# Editing a nanobody against alpha-1-acid glycoprotein

Target, alpha-1-acid glycoprotein: MALPWALAVLSLLPLLDAQDLECANTKPVPITNATLERLSGKWFYIASVFRHPKYYQSAKEIQAAFFYLTPNIMENVILLREYTTMDDQCIYNSSYLGVQRENGTLSKYEGGTQHFAYLLFTKDPKTYMFSFYPEDELNRGLVFYADKQEVTQEQLREFYEALKCMGLQGMEILYTDGKKDLCGPLEKQHEEERKKENKSSQVDT

Starting nanobody binder, numbered sequentially along its chain: QLQLVESGGGLVQAGGSMRLSCAASRNIEYALLGWHRQAPGKQRELVAKIIGDKTTYADSVKGRFTISRDNTKNTVYLQMNSLKVEDTAVYYCAAWVGSSILYYWGQGTQVTVSS

Computed backbone of the complex, before any changes:
Amino acid sequence: MALPWALAVLSLLPLLDAQDLECANTKPVPITNATLERLSGKWFYIASVFRHPKYYQSAKEIQAAFFYLTPNIMENVILLREYTTMDDQCIYNSSYLGVQRENGTLSKYEGGTQHFAYLLFTKDPKTYMFSFYPEDELNRGLVFYADKQEVTQEQLREFYEALKCMGLQGMEILYTDGKKDLCGPLEKQHEEERKKENKSSQVDT
Amino acid sequence: QLQLVESGGGLVQAGGSMRLSCAASRNIEYALLGWHRQAPGKQRELVAKIIGDKTTYADSVKGRFTISRDNTKNTVYLQMNSLKVEDTAVYYCAAWVGSSILYYWGQGTQVTVSS
Repeated sequence: MALPWALAVLSLLPLLDAQDLECANTKPVPITNATLERLSGKWFYIASVFRHPKYYQSAKEIQAAFFYLTPNIMENVILLREYTTMDDQCIYNSSYLGVQRENGTLSKYEGGTQHFAYLLFTKDPKTYMFSFYPEDELNRGLVFYADKQEVTQEQLREFYEALKCMGLQGMEILYTDGKKDLCGPLEKQHEEERKKENKSSQVDT
Repeated sequence: QLQLVESGGGLVQAGGSMRLSCAASRNIEYALLGWHRQAPGKQRELVAKIIGDKTTYADSVKGRFTISRDNTKNTVYLQMNSLKVEDTAVYYCAAWVGSSILYYWGQGTQVTVSS
């Protein structure tokens, strides 16, 4: 007979292995000291997809955004300084993110509730992603970050593959536009203020 | 955590004035702040918002309402003048502080304009 039962069993194996390998970058991994060191510095909000209309409408208002991450490895927190352009104005915020190393999550306490995002790495150390509510089909979202506003198509490919793996393909992708940034002057002002504080601290001691 | 608490609502005659206050539990200098309202049987709508020095108003309140803030008190205000019966609603304070997609809302204060 032309098709033995052994051939039918083999046809099932590739589906399981191929899908798991293809979507490995959408699964969280533990956060290490090296992970936190990799996150240190300036990052840009590049693109996002959110399934729920309330998150989509909020994200659509973001014209441009960048931020600084300053990990405190001993305390398992990250200082977050955010510069967001919205309605042709600069919004600034400073806060702390909690680090749940074993879960691969970052968290923020707001409005009486802890909010969690899975930290997802790409093969490119110049990009990473946050996955929001991945177990909630109605509320899930994905945000793509890079160390520069301009990104390559190769860098975006990992974002597109993650969208596919999360069932977000075909949703509208919201891109920011670095040419709309209005936070550069405030960033410069804050840099000068930090320089003055450092000089004053050195003199006083 | 950011908390927003509205005050200053109540009953006022048409043509009168009222000032709403919203106290924030932390610094709001670089936040997007706003007032929204919801009349019975209607959807919540933006009334006014402020970012930095830029203010924006709904057409229905332009020229009558003024949003302002006092960063030293972490407070945003809505001055409402020439009130109309149509201004009757629950007024909500709202803030967006640049953290992702989260908006913060107060519990609301009732404004009732009688003829």

Every structure and outcome here reflects a computed picture of the interface, and none was measured in a laboratory.

## 1. Leu102Asp

Leu102Asp ranked worse than the starting design. In CDR3, the binder's Leu102 had rested against the target's Glu110 and His115. The mutant could not be placed reliably, but a carboxylate here would probably sacrifice nonpolar contact and repel Glu110.

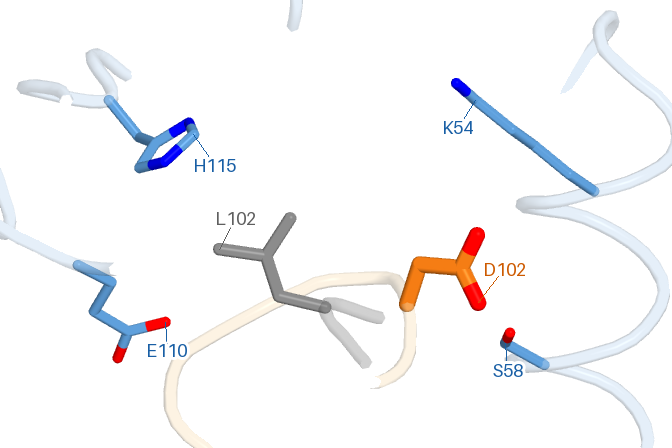
Leu102Asp laid onto the earlier pose, with the old side chain gray, the new one orange, and target residues including Glu110 and His115 blue. Here and below, any dashes link polar atoms that lie close in one sampled model; the text goes by what most predictions agree on, which may be fewer bonds.

## 2. Ile51Leu

Predicted binding was weaker with Ile51Leu. The CDR2 isoleucine had lain against the target's Gln89 and Ile91, and the mutant's position was uncertain. Leucine branches one carbon farther from the backbone, so shape may matter here beyond hydrophobicity.

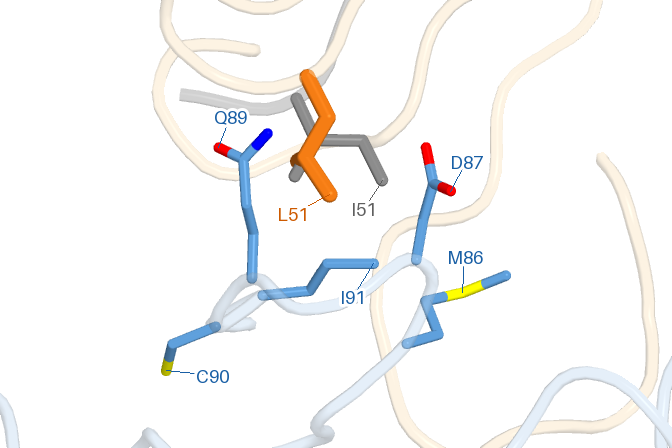
Ile51Leu beside target Met86, Gln89 and Ile91.

## 3. Ser100Lys

Ser100Lys scored below the starting design. This CDR3 serine had only grazed the target's Glu82. Lysine might seem a natural partner for that acid, but no dependable pose emerged. Its length, or repulsion from the target's nearby Lys108, may have interfered.

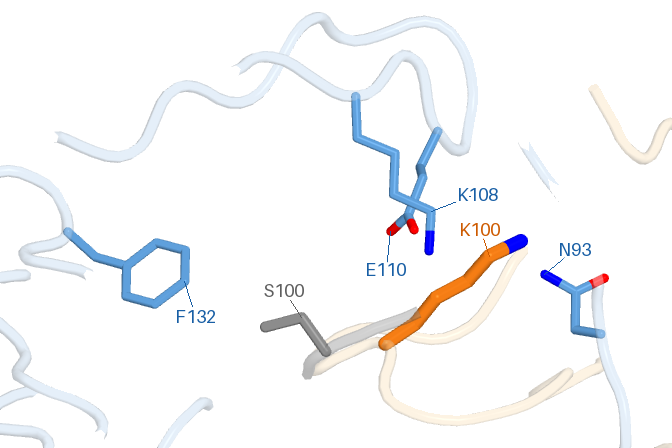
Ser100Lys near target Asn93, Lys108 and Glu110.

## 4. Val97Tyr

Val97Tyr left the ranking about level, and the starting design remained the running best. Both side chains leaned from CDR3 onto the target's Asn93. The site apparently had room for a ring but offered it no new partner.

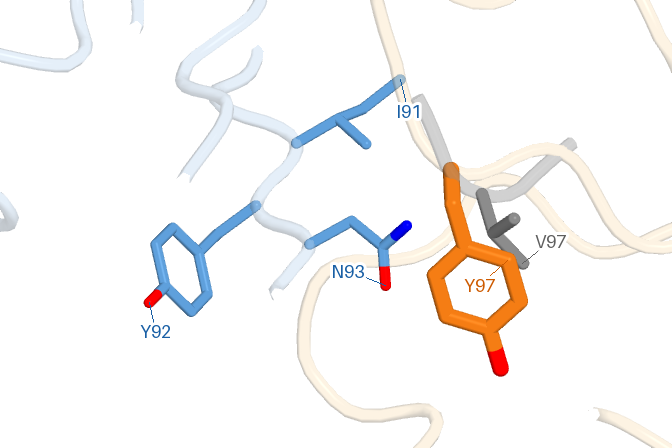
Val97Tyr with target Ile91, Tyr92 and Asn93.

## 5. Ile51Val + Val97Thr + Ser99Ala

The predicted effect of Ile51Val + Val97Thr + Ser99Ala was positive, and this mutant became the running best. Val51 preserved the contacts with the target's Gln89 and Ile91. Thr97, shaped like valine but bearing a hydroxyl, stayed against target Asn93 and added a hydrogen bond to it.

In CDR3, Ala99 kept the backbone hydrogen bond to target Glu82, formed another to Thr84 and touched Tyr45. The binder's Leu32 also reached target Ile91. This comparison alone could not divide the credit among the edits.

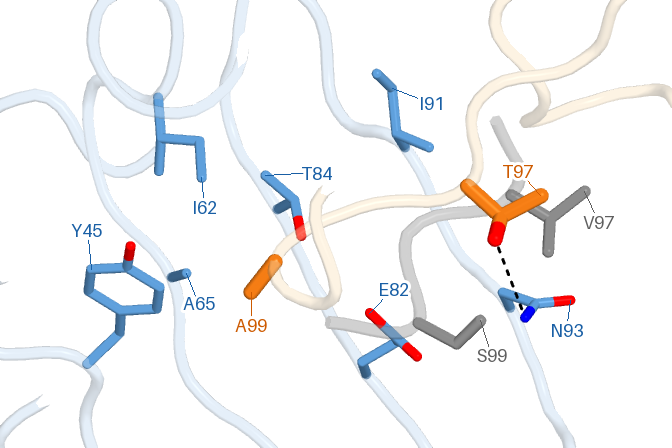
Ser99Ala and Val97Thr near target Tyr45, Glu82, Thr84 and Asn93, with the old binder laid onto the new pose.

## 6. Ala99Ser

The reversal Ala99Ser ranked worse than the running best. Serine hydrogen-bonded to the target's Glu82 and retained the backbone bond to Thr84, but lost the backbone bond to Glu82 and the Tyr45 contact. Alanine thus appeared to contribute to the preceding gain, perhaps because a methyl group suited the aromatic neighbor.

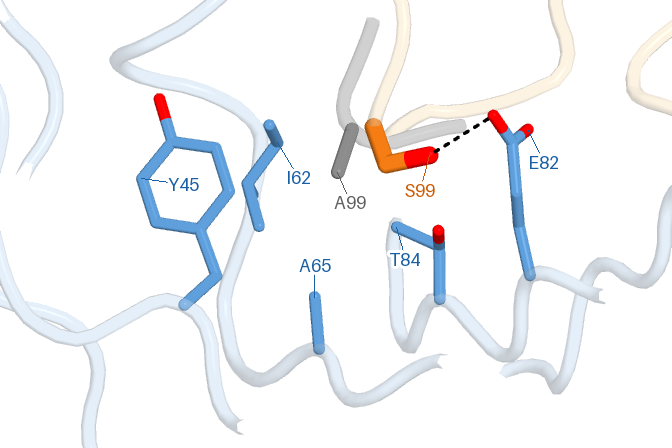
Ala99Ser among target Tyr45, Glu82 and Thr84.

## 7. Arg26Asn

Arg26Asn weakened predicted binding. From CDR1, arginine had hydrogen-bonded to the target's Asn93 and the backbone of Ser94. Asparagine, probably too short to bridge the gap, held no lasting contact. A new contact between binder Leu102 and target Tyr55 did not compensate.

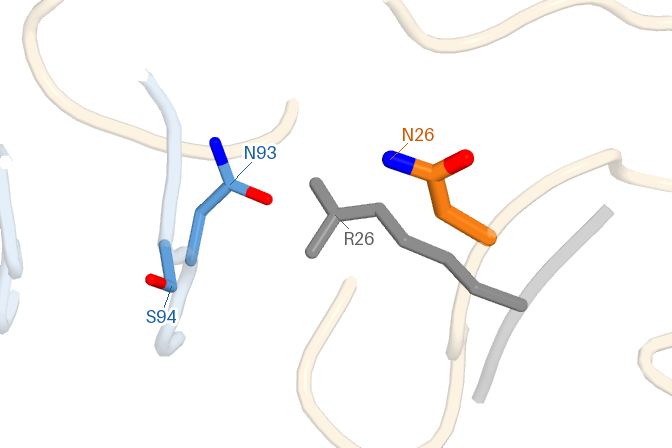
Arg26Asn with target Asn93 and Ser94.

## 8. Arg26Ala + Tyr30Val + Tyr104Lys

Arg26Ala + Tyr30Val + Tyr104Lys scored far below the running best, with no trustworthy placement. Alanine could not reproduce Arg26's side-chain hydrogen bonds. In CDR1, Tyr30 had contacted the target's Ile91, Tyr92 and Leu186 and paired backbones with Tyr92, while Tyr104 in CDR3 had touched and hydrogen-bonded to target Glu110. Any of these edits could have driven the loss.

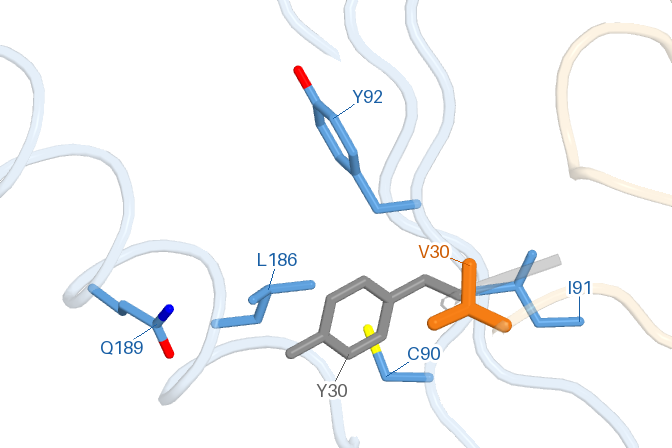
Tyr30Val near target Ile91, Tyr92 and Leu186.

## 9. Gly52His

Gly52His had a negative predicted effect. The CDR2 glycine had scarcely reached the target's Gln89, whereas histidine lay against it and hydrogen-bonded to the backbone of Cys90. However, binder Val51 lost contact with target Ile91, suggesting that the added bulk displaced a more useful interaction.

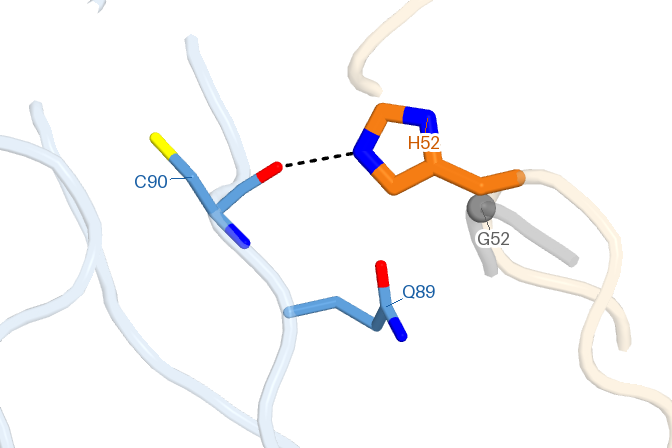
Gly52His beside target Gln89 and Cys90.

## 10. Leu32Met + Lys49His + Tyr104Asn

With Leu32Met + Lys49His + Tyr104Asn, predicted binding was far weaker and the pose unresolved. Leu32 had covered the target's Met86 and Ile91, Lys49 had formed a salt bridge with target Asp87, and Tyr104 had engaged target Glu110. A mostly neutral histidine would be unlikely to sustain that bridge, though no edit's share was isolated.

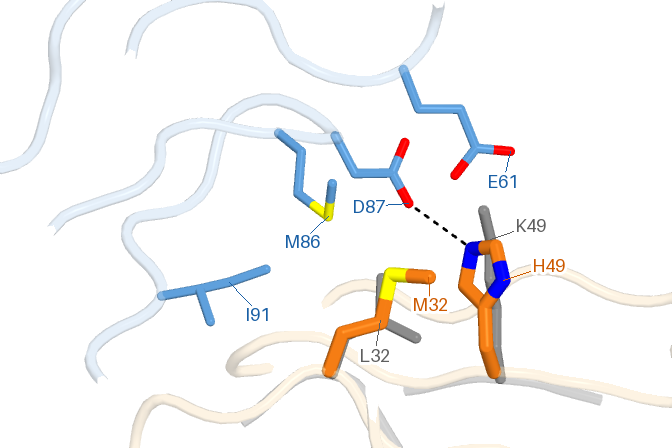
Leu32Met and Lys49His with target Met86, Asp87 and Ile91.

## 11. Asp53Tyr

Asp53Tyr ranked worse than the running best. At this CDR2 position, both residues merely brushed the target's Gln89, so the contacts did not explain the decline.

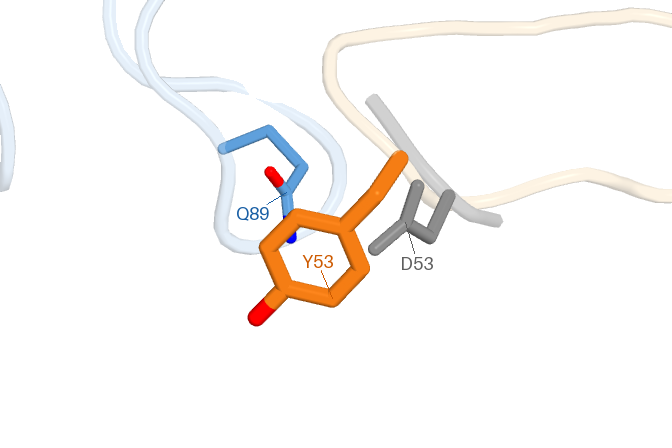
Asp53Tyr next to target Gln89.

## 12. Tyr30Asp

The predicted effect of Tyr30Asp was strongly negative, and the mutant had no reliable pose. A small, charged group replaced the ring that had lain against the target's Ile91, Tyr92 and Leu186. Aspartate probably covered this largely nonpolar patch poorly and would be costly to remove from water.

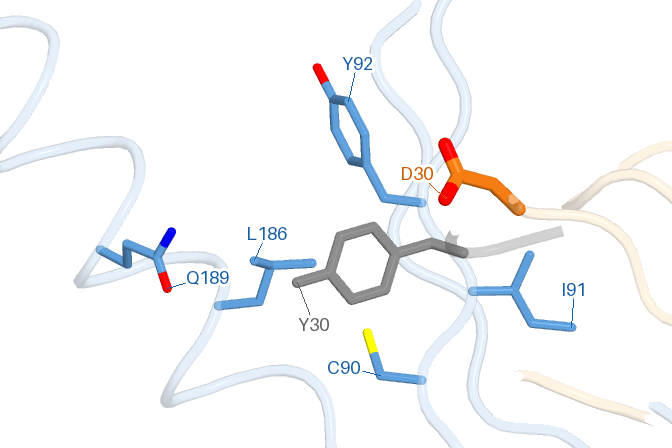
Tyr30Asp among target Ile91, Tyr92 and Leu186.

## 13. Thr97Pro + Ile101Val + Tyr103Gly

Thr97Pro + Ile101Val + Tyr103Gly ranked far worse, and its placement was doubtful. Thr97 had hydrogen-bonded to target Asn93, Ile101 had nestled among target Phe50, Tyr55, Ser58 and Ala59, and Tyr103 had skimmed target Ser58 and Glu110. Proline restricts a backbone and glycine loosens it, so CDR3 may have changed shape, although the smaller valine could also have contributed.

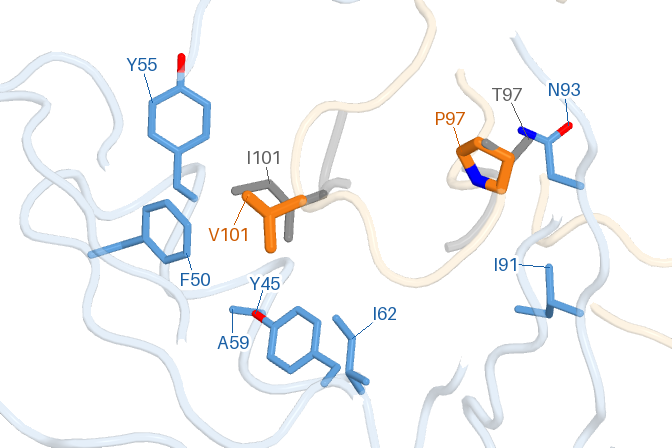
Ile101Val and Thr97Pro with target Phe50, Tyr55, Ala59 and Asn93.

## 14. Ile101Leu

Ile101Leu scored far above the running best and replaced it. Leucine met the same target residues as isoleucine (Phe50, Tyr55, Ser58 and Ala59), so its shape presumably fitted this partly aromatic pocket better. Elsewhere, the binder's Lys54 gained a hydrogen bond to the backbone of target Asp87 and a salt bridge with Asp88. Binder Tyr104 also hydrogen-bonded to target Asn93, suggesting that the wider interface had settled differently.

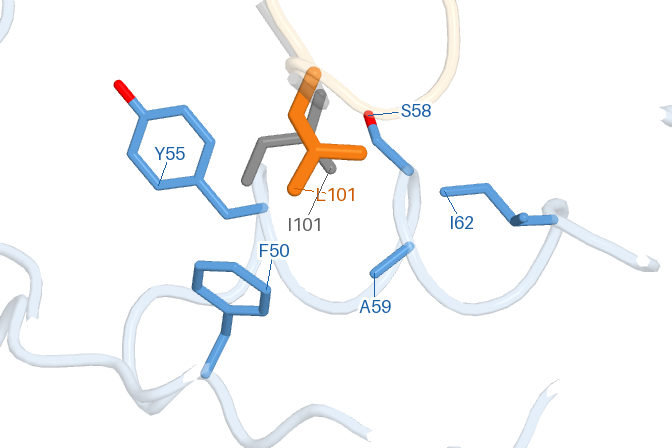
Ile101Leu among target Phe50, Tyr55, Ser58 and Ala59.

## 15. Leu32Ala + Trp96Phe + Ala99Ser

Predicted binding was essentially unchanged by Leu32Ala + Trp96Phe + Ala99Ser, which was not carried forward. Ala32 kept target Met86 but lost Ile91, while Phe96 retained tryptophan's contacts with target Ser58, Met86 and Ile91. Ser99 exchanged alanine's contacts for hydrogen bonds to target Glu82 and Lys108.

Among other shifts, target Ile91 gained binder Tyr30 and lost Val51, and binder Ser100 lost a hydrogen bond to target Glu82. Gains and losses may have cancelled.

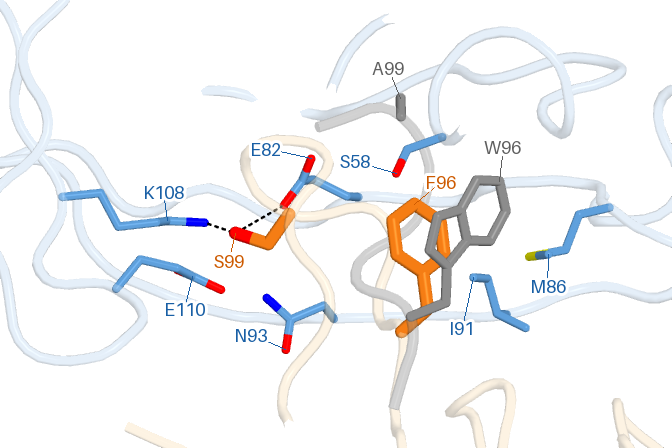
Ala99Ser and Trp96Phe near target Glu82, Met86, Ile91 and Lys108, with the old binder laid onto the new pose.

## 16. Val51Ile

Val51Ile ranked about even with the running best, so valine stayed. Both residues contacted the target's Gln89 and Ile91, and binder Tyr30 picked up Ile91 as well. Valine and isoleucine branch at the beta carbon, which may explain why both were tolerated where leucine had fared worse.

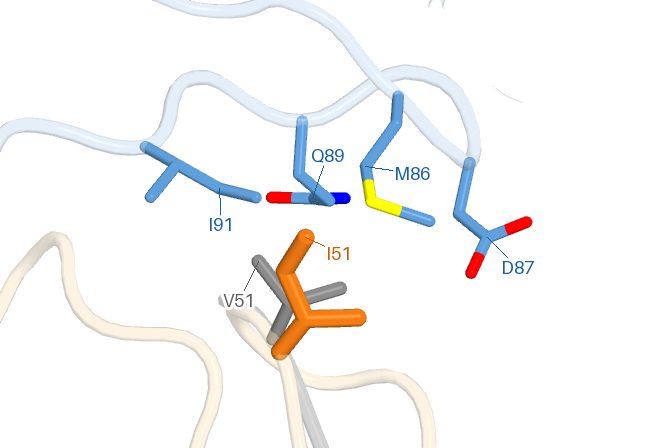
Val51Ile beside target Gln89 and Ile91.

## 17. Tyr103Glu

Tyr103Glu scored below the running best. Tyrosine had made only glancing contact with the target's Glu110 and Gly111. Glutamate formed a salt bridge with target Lys54 and a backbone hydrogen bond to Glu110, but brought its charge close to that acid. Meanwhile, the binder's own Lys54 lost its bridge to target Asp88, Trp96 left target Ile91, and Tyr104 lost its bond to target Asn93. Repulsion and these losses plausibly outweighed the gains.

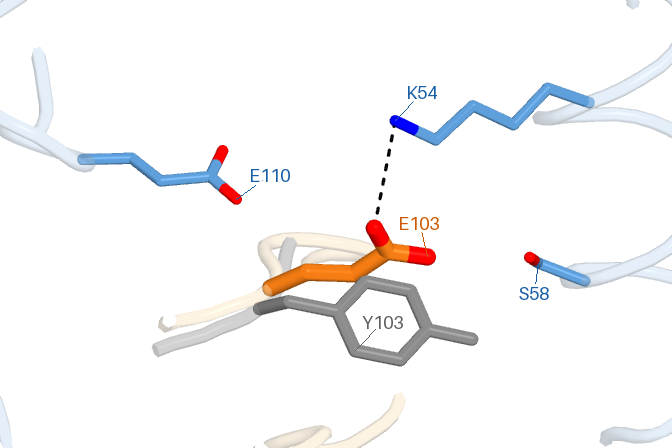
Tyr103Glu with target Lys54, Ser58 and Glu110.

## 18. Tyr103Trp

Predicted binding was stronger with Tyr103Trp, which became the running best. In place of tyrosine's marginal contacts, tryptophan made a backbone hydrogen bond to the target's Glu110, although binder Tyr30 no longer leaned on target Tyr92. Glutamate had made that bond too, so the advantage may have come from forming it without a repelling charge.

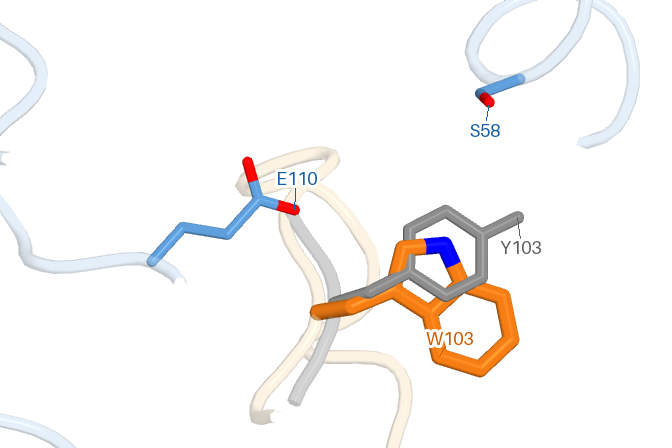
Tyr103Trp near target Ser58 and Glu110.

## The resulting design and the target's preferences

The overall best carried Ile51Val + Val97Thr + Ser99Ala + Ile101Leu + Tyr103Trp. It ranked far better than the starting design, and its interface was predicted with confidence.

Final sequence: QLQLVESGGGLVQAGGSMRLSCAASRNIEYALLGWHRQAPGKQRELVAKIVGDKTTYADSVKGRFTISRDNTKNTVYLQMNSLKVEDTAVYYCAAWTGASLLWYWGQGTQVTVSS

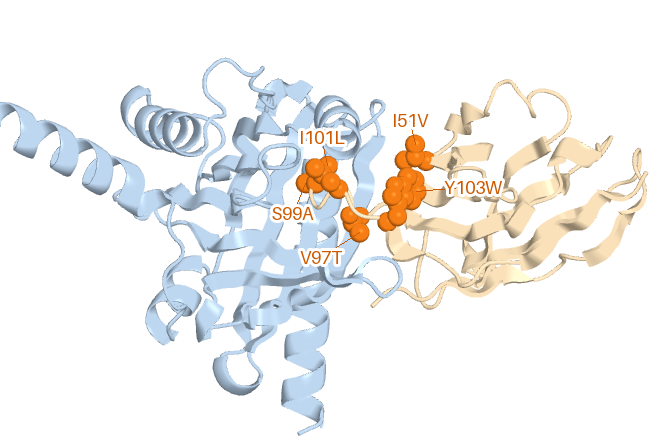
The whole final complex, with the target pale blue, the binder pale orange, and side chains that differ from the start as orange spheres.

The predictions favored closely fitted side chains in CDR3, which carried much of the interface. Leucine at binder position 101 suited the target's Phe50 and Tyr55 pocket, and alanine at 99 sat against target Tyr45 while its backbone bonded to Glu82 and Thr84. Near target Glu110, leucine at 102 and tryptophan at 103 were preferred.

In the other loops, the predictions favored a long hydrogen-bond donor at 26, tyrosine at 30 and a beta-branched nonpolar residue at 51. The modelled interface also paired binder Lys49 and Lys54 with target Asp87 and Asp88, and used binder Leu32, Trp96, Thr97 and Tyr104, though none of these residues was replaced alone.

The predictions argued against acids at binder positions 30, 102 and 103, lysine at 100, leucine at 51, a shortened side chain at 26, and the rings tried at 52 and 53. New contacts were no guarantee of a better ranking, particularly when existing ones were lost in exchange.